Client: The target is a ubiquinone-binding protein from Gammaproteobacteria.

Target sequence: MTTRIQRSALLPYPAQALYDLVNDVARYPEFLPWCSKAEVMEVSETHMRAALTVAKGGASQRFVTLNGLRGGERIEMQLQEGPFTQLHGIWDFKALNEKACKISLDLSFDYSGPLVKATLGPLFNQAANTLVDAFCQRAKELHG

Starting minibinder: QRRRRRRRRSREQLKHGLRSAEALEEILEELLNDDDPNEEERRELEEDLENIKRQIRDLRRELRRFERRFRRRRRR

Here is the predicted structure of the unmutated complex.
Amino acid sequence: MTTRIQRSALLPYPAQALYDLVNDVARYPEFLPWCSKAEVMEVSETHMRAALTVAKGGASQRFVTLNGLRGGERIEMQLQEGPFTQLHGIWDFKALNEKACKISLDLSFDYSGPLVKATLGPLFNQAANTLVDAFCQRAKELHG
Amino acid sequence: QRRRRRRRRSREQLKHGLRSAEALEEILEELLNDDDPNEEERRELEEDLENIKRQIRDLRRELRRFERRFRRRRRR
């Protein structure tokens, strides 16, 4: 059974600003409470390989994604390493006009087994479900 | 001097949020009226407009509750 998160938000900021916020993976630990570590391993104009460590309490798990980048418009994430049989996500940044944007996240993943789901599920599900709201709040902190 | 209970949002944050939501509502209405969206785009814009209108109503209600509490404290 696939876990799927589909969320969107309308924000009074340019699409490029929101794209840059989401793509600045190295800063995730500053404002995502579940993210204890973030590392950009490789980056180019079209791709980024990044590792995130998700942690809460005593539980901690690292995973790695390869992200396809379309600057200012879209980030497509695919799992490379982690406790999932698959993980795929798409961020879309749709400009409503020059000053406003609709951001959308479509994220899906399958845990690698029932035990993994029972032990890591609360951590990853909470992270996934709070992700869009956390970026919205960070955008307000940075842009007013 | 009673300490105000902490709320998720301050009065200033509520006012700012309301102005932002109202600006977004105007933008969505322009896109529906002026850009001639296709069927899927129209559906998405209409849903977004309904959601932002709900958010505006909620923000206005919360701000009115905040303003009533503030005014009662000053009058007493």

Consultant: All the structures and binding changes we discuss are computed predictions, not measurements.

Client: What happens with R9H, S20T and L24G?

Consultant: This variant is predicted to bind far more weakly than the starting design, our template, and has no reliable docked position. In the template, binder Leu24 on the first helix nestles against target Leu10, Leu11 and Pro12. Glycine removes that hydrophobic side chain and loosens helices, so it is the likeliest cause. Binder Ser20 only grazes target Pro12, and Arg9 makes no lasting contact.

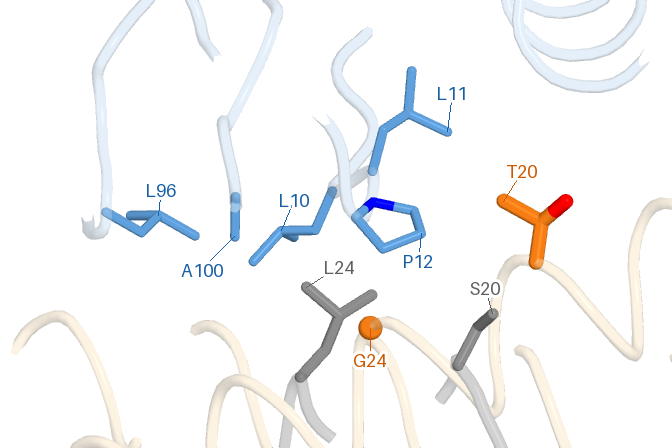
L24G and S20T near target Leu10, Leu11 and Pro12, with old side chains gray, new ones orange and target residues blue. Each close-up shows one of several predicted models, with close polar atoms joined by dashes; the text counts only contacts that most of the models share.

Client: How about Q1N, I27T and R71G?

Consultant: They are predicted to diminish binding. Binder Ile27 rests against target Leu96 and Asn97; threonine still touches Leu96 and hydrogen-bonds to Asn97. That bond may not repay the cost of placing a polar group beside leucine. Binder positions 1 and 71 have no steady contact before or after.

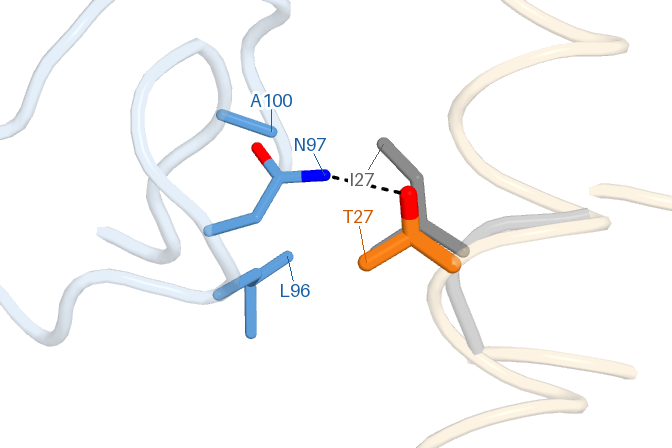
I27T beside target Leu96, Asn97 and Ala100.

Client: What do L24F, L28P and D48P do?

Consultant: The variant is predicted to bind much more weakly, and its placement is uncertain. Phenylalanine may crowd the site that binder Leu24 fills, while each proline can disrupt a helix. Binder Asp48, on the second helix, also gives up its contact with target Leu10 and its salt bridge to target Lys102. Any of these could be responsible.

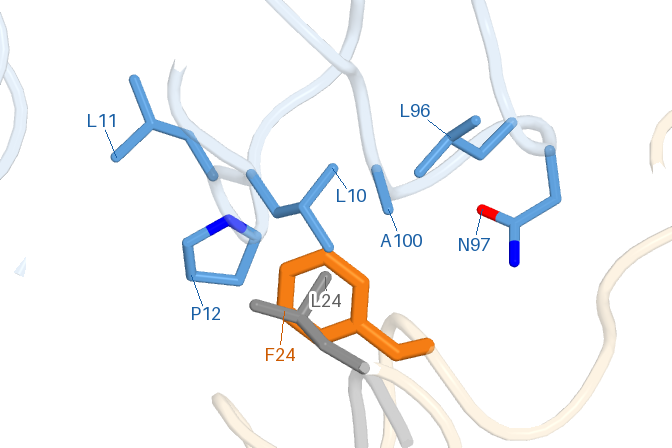
L24F among target Leu10, Leu11, Pro12 and Leu96.

Client: And R9W, H16Q and L24Y?

Consultant: These are predicted to diminish binding sharply, leaving no dependable model of the complex. Binder Arg9 and His16 have no steady target contact in this template, so suspicion falls on Tyr24. Its ring and hydroxyl probably fit poorly where leucine meets target Leu10, Leu11 and Pro12.

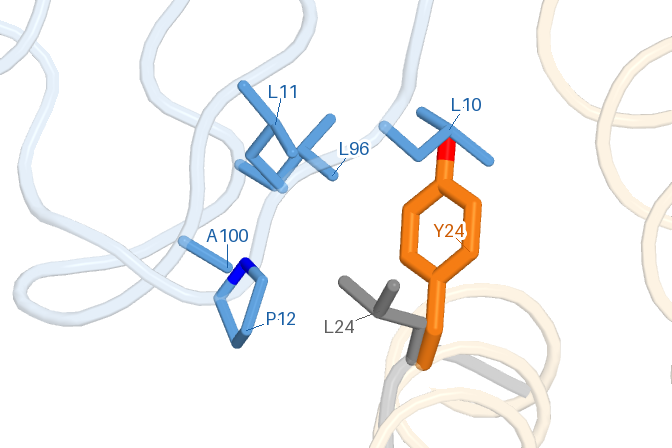
L24Y laid onto the template's pose, near target Leu10, Leu11 and Pro12.

Client: What about G17D, S20Q and N51Y?

Consultant: This combination is predicted to boost binding, and it becomes the template. Binder Gly17 had no lasting contact, whereas aspartate forms a salt bridge with target Lys140. Binder Gln20 reaches farther than serine, lying against target Pro12 and hydrogen-bonding to the backbone of target Gly144. Both plausibly help. Binder Tyr51 makes no steady contact, but all three swaps carry forward.

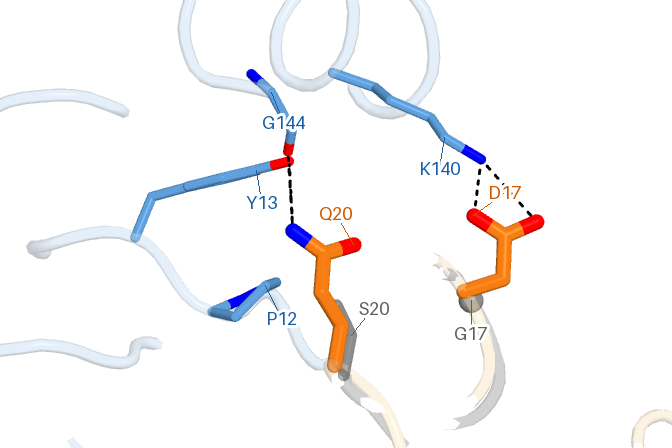
S20Q and G17D near target Pro12, Lys140 and Gly144.

Client: How do Q13S, Q20G and E46Q fare?

Consultant: That variant is predicted to bind more weakly. Binder Gly20 loses the hydrogen bond to target Gly144 and only skims target Pro12. Binder Ser13 gains a hydrogen bond to target Lys140, which glutamine merely brushed, but apparently this does not compensate. Binder position 46 stays out of contact.

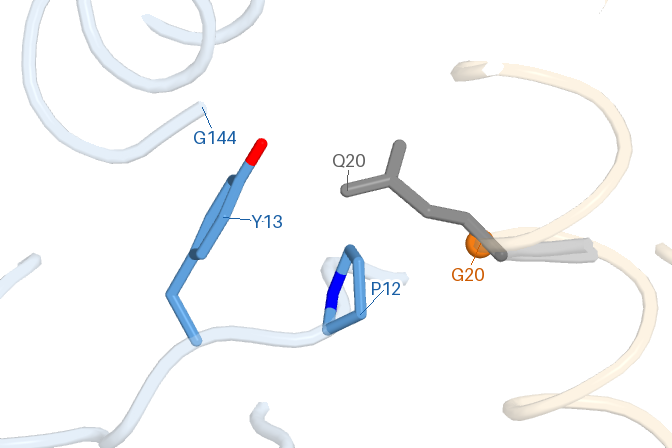
Q20G near target Pro12, Tyr13 and Gly144.

Client: Suppose we make L24A, I27V and E44R.

Consultant: They are predicted to diminish binding greatly, with no trustworthy docking. Two hydrophobic binder side chains shrink together: Leu24, against target residues 10 to 12, and Ile27, against target Leu96 and Asn97. Alanine at 24 probably leaves a gap, though the swaps cannot be separated. Binder Glu44 had no steady contact to lose.

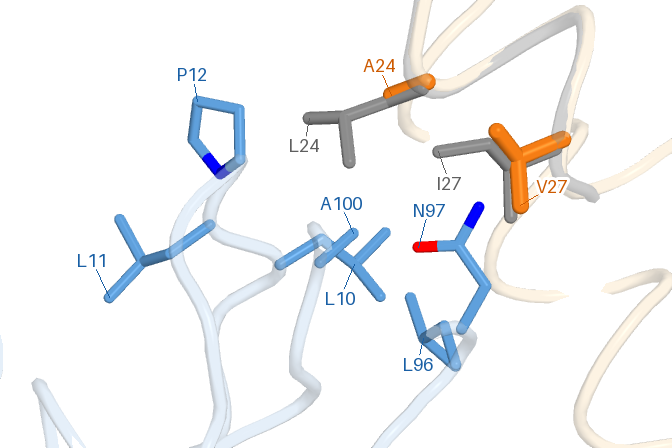
L24A and I27V laid onto the template's pose, near target Leu10, Pro12, Leu96 and Asn97.

Client: What comes of Q20K, A23V and I27A?

Consultant: The variant is predicted to bind more tightly, so it is the new template. Binder Val23 meets target Pro12 and Lys99, which alanine did not reach. Binder Ala27 still touches target Leu96 and Asn97, and binder Leu28 now contacts Leu96 too, suggesting that a smaller residue lets the helix settle differently.

There are losses as well. Binder Lys20 stays against target Pro12 but drops the hydrogen bond to Gly144, and binder Asp48 lies less snugly against target Lys102 while keeping the salt bridge. The gain belongs to the swaps as a group.

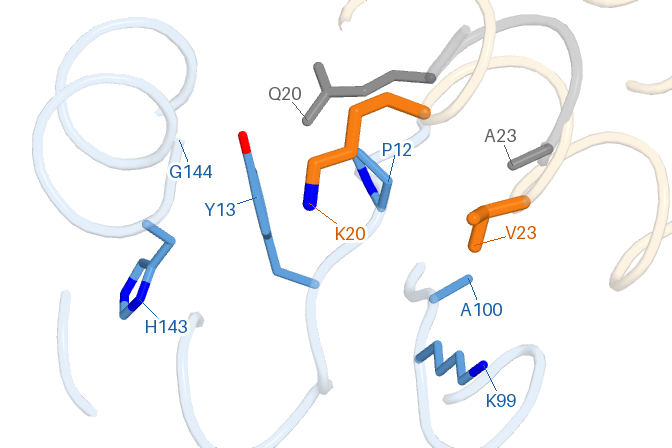
Q20K and A23V near target Pro12, Lys99 and Gly144.

Client: What about V23Q, L28Q and Y51F?

Consultant: This set is predicted to bind far more weakly, and the binder finds no convincing position. Polar glutamines replace binder Val23, which touches target Pro12 and Lys99, and binder Leu28, which touches target Leu96. Burying amides there is probably costly. Binder Tyr51 only brushes target Leu10, making it a less likely cause.

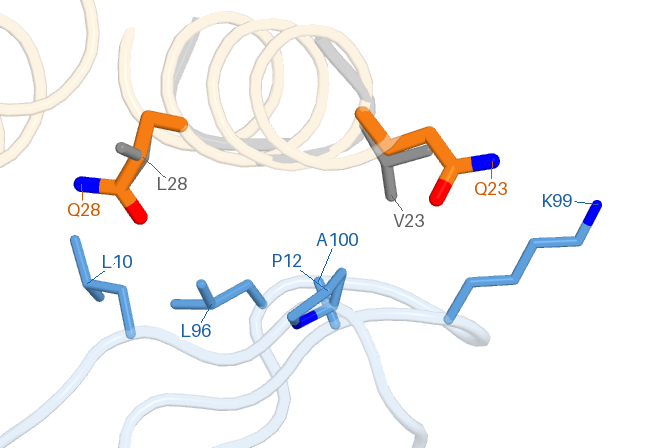
V23Q and L28Q near target Leu10, Pro12, Leu96 and Lys99.

Client: And D17E, V23E and L28M?

Consultant: They are predicted to diminish binding substantially. Binder Glu17 keeps its charge but loses the salt bridge to target Lys140, so length seems to matter. Binder Glu23 hardly reaches target Pro12 and loses Lys99, despite their opposite charges. Binder Met28 shifts from target Leu96 to Leu10, and binder His16 no longer rests on target Gly144.

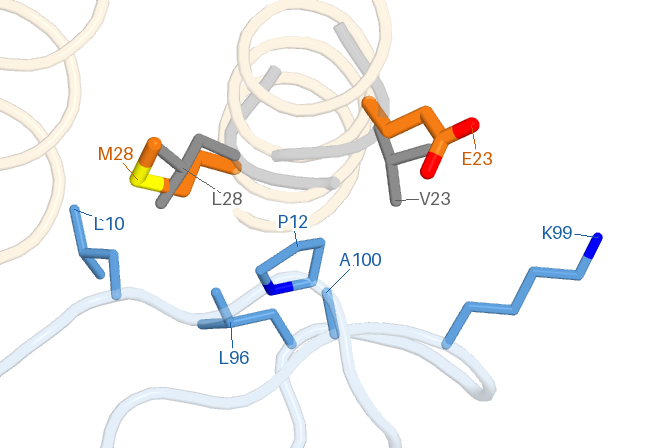
L28M and V23E near target Leu10, Pro12, Leu96 and Lys99.

Client: How does a variant with L24E, E30L and L31R do?

Consultant: It is predicted to bind much more weakly, without a credible bound arrangement. Charges replace binder Leu24, against target residues 10 to 12, and binder Leu31, against target Leu96. Those largely nonpolar surfaces probably offer little in return for stripping water from a charge. Binder Glu30 only grazed target Asn97.

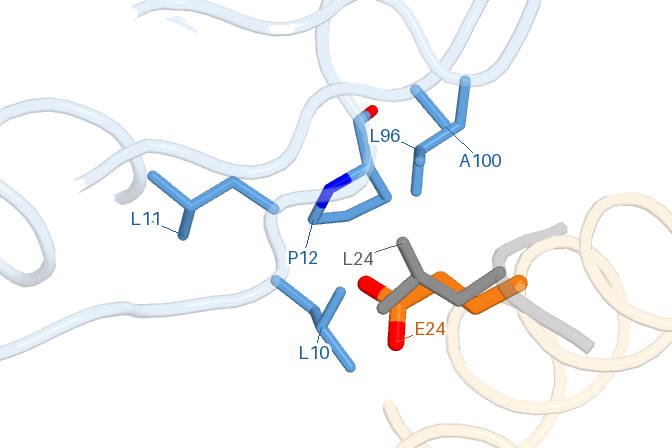
L24E laid onto the template's pose, near target Leu10, Leu11 and Pro12.

Client: What happens with Q13S, K20G and N38S?

Consultant: Binding is predicted to stay about the same, and the template is kept. Binder Gly20 only skims target Pro12, while binder Val23 loses target Lys99 and binder Ala27 loses target Leu96. Binder positions 13 and 38 have no steady contact either way. The contacts don't explain why those losses cost so little, but the Lys20 side chain appears dispensable here.

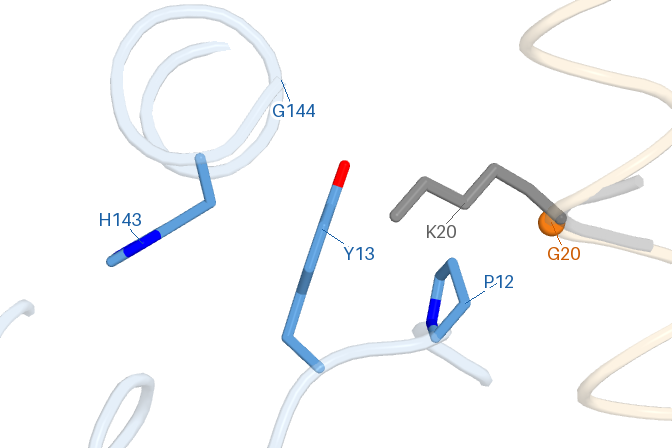
K20G near target Pro12, Tyr13, His143 and Gly144.

Client: How about K20I, V23Q and D48L?

Consultant: These are predicted to diminish binding severely, and the docking becomes unreliable. Binder position 23 again turns polar beside target Pro12, and leucine at 48 cannot form aspartate's salt bridge with target Lys102. Both look more suspect than losing binder Lys20, although branched isoleucine could bring its own strain.

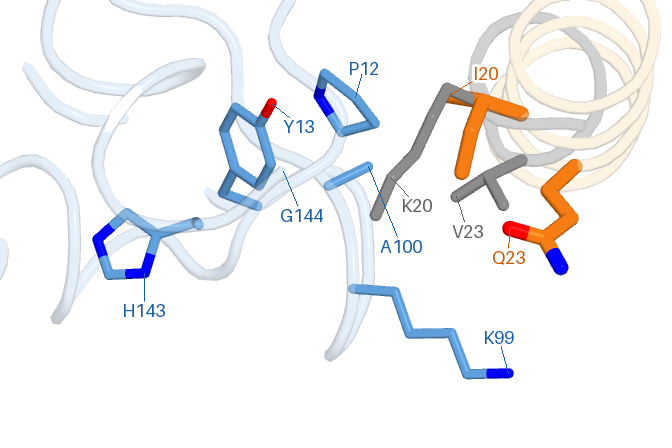
K20I and V23Q laid onto the template's pose, near target Pro12, Lys99 and Gly144.

Client: And K20V, V23W and D48Y?

Consultant: The variant is predicted to bind far more weakly, with no well-defined placement. Tryptophan is probably too large for the space binder Val23 occupies between target Pro12 and Lys99. Binder Tyr48 also removes the charge that pairs with target Lys102. The part played by binder Val20 is unclear.

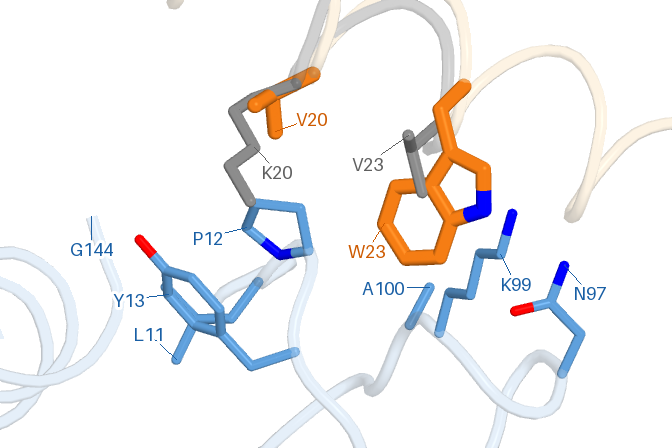
V23W and K20V laid onto the template's pose, near target Pro12, Asn97 and Lys99.

Client: What do L24G, A27E and E30F give?

Consultant: They are predicted to diminish binding greatly, and no reliable complex emerges. Glycine removes binder Leu24's contact with target residues 10 to 12, while glutamate adds bulk and charge where binder Ala27 meets target Leu96 and Asn97. Either might suffice. Phenylalanine replaces binder Glu30, which had only a glancing contact.

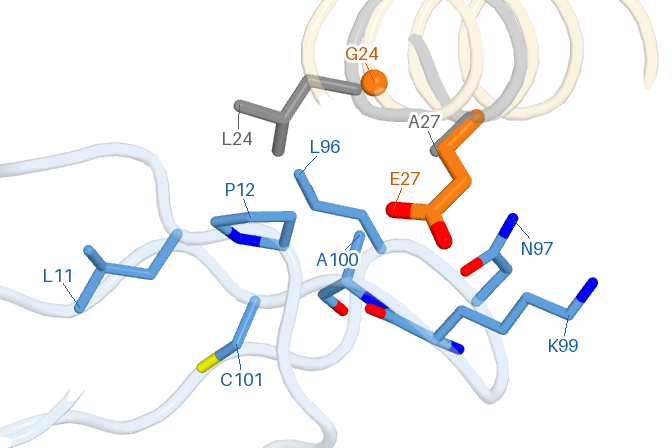
A27E and L24G laid onto the template's pose, near target Leu11, Pro12, Leu96 and Asn97.

Client: What about D17E, K20F and V23L?

Consultant: This variant is predicted to bind much more weakly. Binder Phe20 touches both target Pro12 and Gly144, but binder Glu17 again loses the salt bridge to target Lys140. Binder Leu23 makes no lasting contact, and binder Ala27 loses target Leu96. Hydrophobicity alone seems insufficient at 23; valine's compact shape may matter.

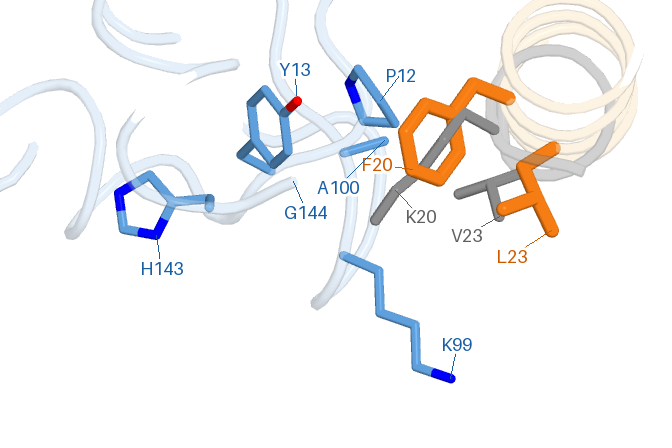
K20F and V23L near target Pro12, Lys99 and Gly144.

Client: How do K20L, L24M and L31G turn out?

Consultant: They are predicted to diminish binding markedly, even though several contacts survive. Binder Leu20 stays on target Pro12, binder Met24 keeps leucine's partners and adds target Ala100, and binder Glu30 gains a hydrogen bond to target Asn97. Binder Gly31, however, loses target Leu96 and may destabilize the helix. That is the most visible loss, though flexible methionine could also carry a cost.

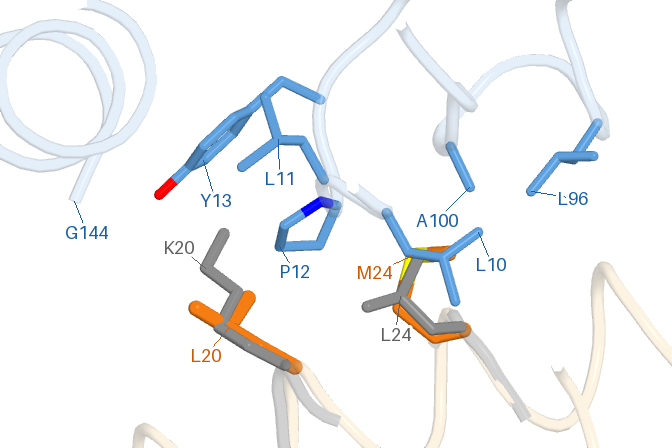
L24M and K20L near target Leu10, Leu11, Pro12 and Ala100.

Client: Suppose the swaps are A27L, E30S and D48Y.

Consultant: The result is predicted to bind far more weakly, and where it docks is uncertain. Binder Tyr48 forfeits the salt bridge to target Lys102, and binder Leu27 may crowd target Leu96 and Asn97. Isoleucine fitted there in earlier templates, so any crowding would depend on shape or neighboring residues. Binder Ser30 replaces only a faint contact.

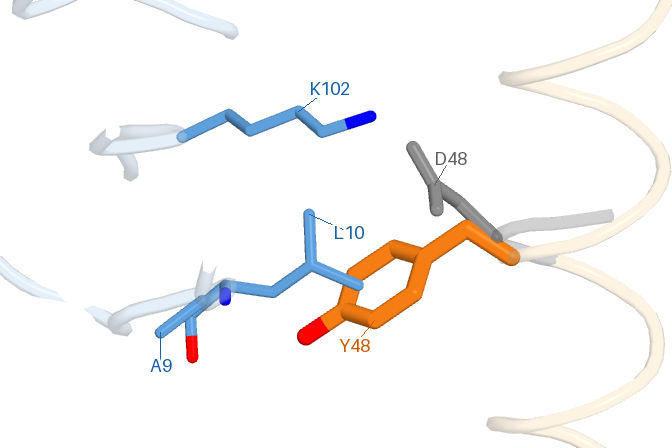
D48Y laid onto the template's pose, near target Ala9, Leu10 and Lys102.

Client: And H16N, A27N and L28M?

Consultant: These are predicted to diminish binding sharply, with no dependable docking. In this template, binder His16 rests on target Gly144 and hydrogen-bonds to its backbone, which shorter asparagine may not reach. Binder Asn27 brings a polar group beside target Leu96, and Met28 replaces another of that leucine's partners. The blame cannot be divided.

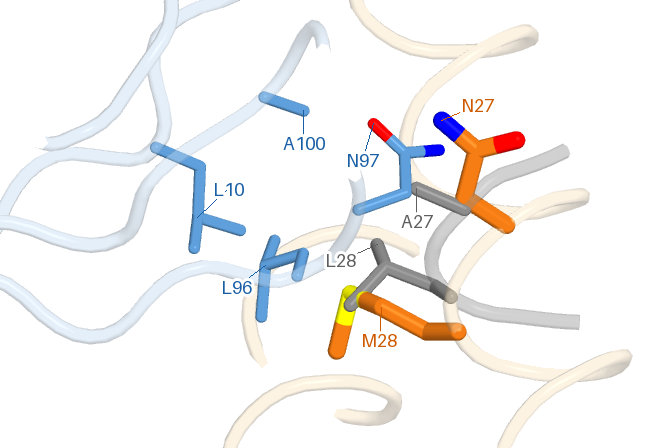
A27N and L28M near target Leu10, Leu96 and Asn97.

Client: Which design is best overall?

Consultant: The template carrying G17D, S20K, A23V, I27A and N51Y. It is predicted to bind far more tightly than the start, and its interface is modelled with confidence.

Final sequence: QRRRRRRRRSREQLKHDLRKAEVLEEALEELLNDDDPNEEERRELEEDLEYIKRQIRDLRRELRRFERRFRRRRRR

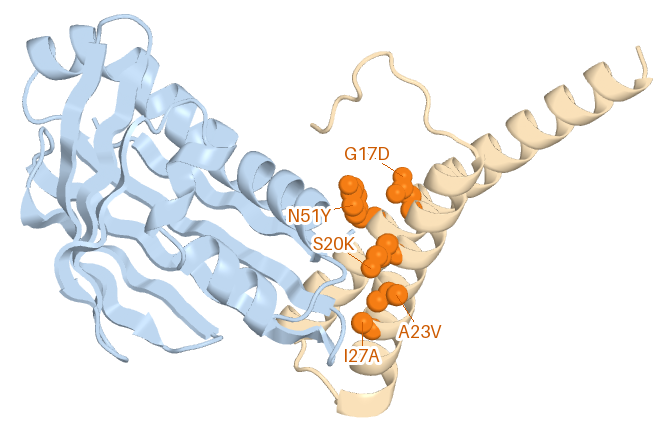
The whole final complex, with the target pale blue, the binder pale orange and side chains that differ from the start as orange spheres.

Client: What does this target want from a binder?

Consultant: The predictions favor a closely fitted hydrophobic face on the binder's first helix. Leu24 covers target Leu10, Leu11 and Pro12, and every variant replacing it is predicted to bind far more weakly. Compact Val23 suits target Pro12 and Lys99, small Ala27 suits Leu96 and Asn97, and binder Leu28 and Leu31 also meet target Leu96. From the second helix, binder Ile52 and Asp48 touch target Leu10.

Around that core, they favor binder Asp17 paired with target Lys140, binder Asp48 with target Lys102, and binder His16 against target Gly144. Binder position 20 looks more forgiving.

They disfavor charged or polar groups in the hydrophobic face, large rings at 23 or 24, glycine or proline at the core helical positions, lengthening Asp17 and removing Asp48's charge. Since the swaps always come in groups, each single-position preference remains an inference.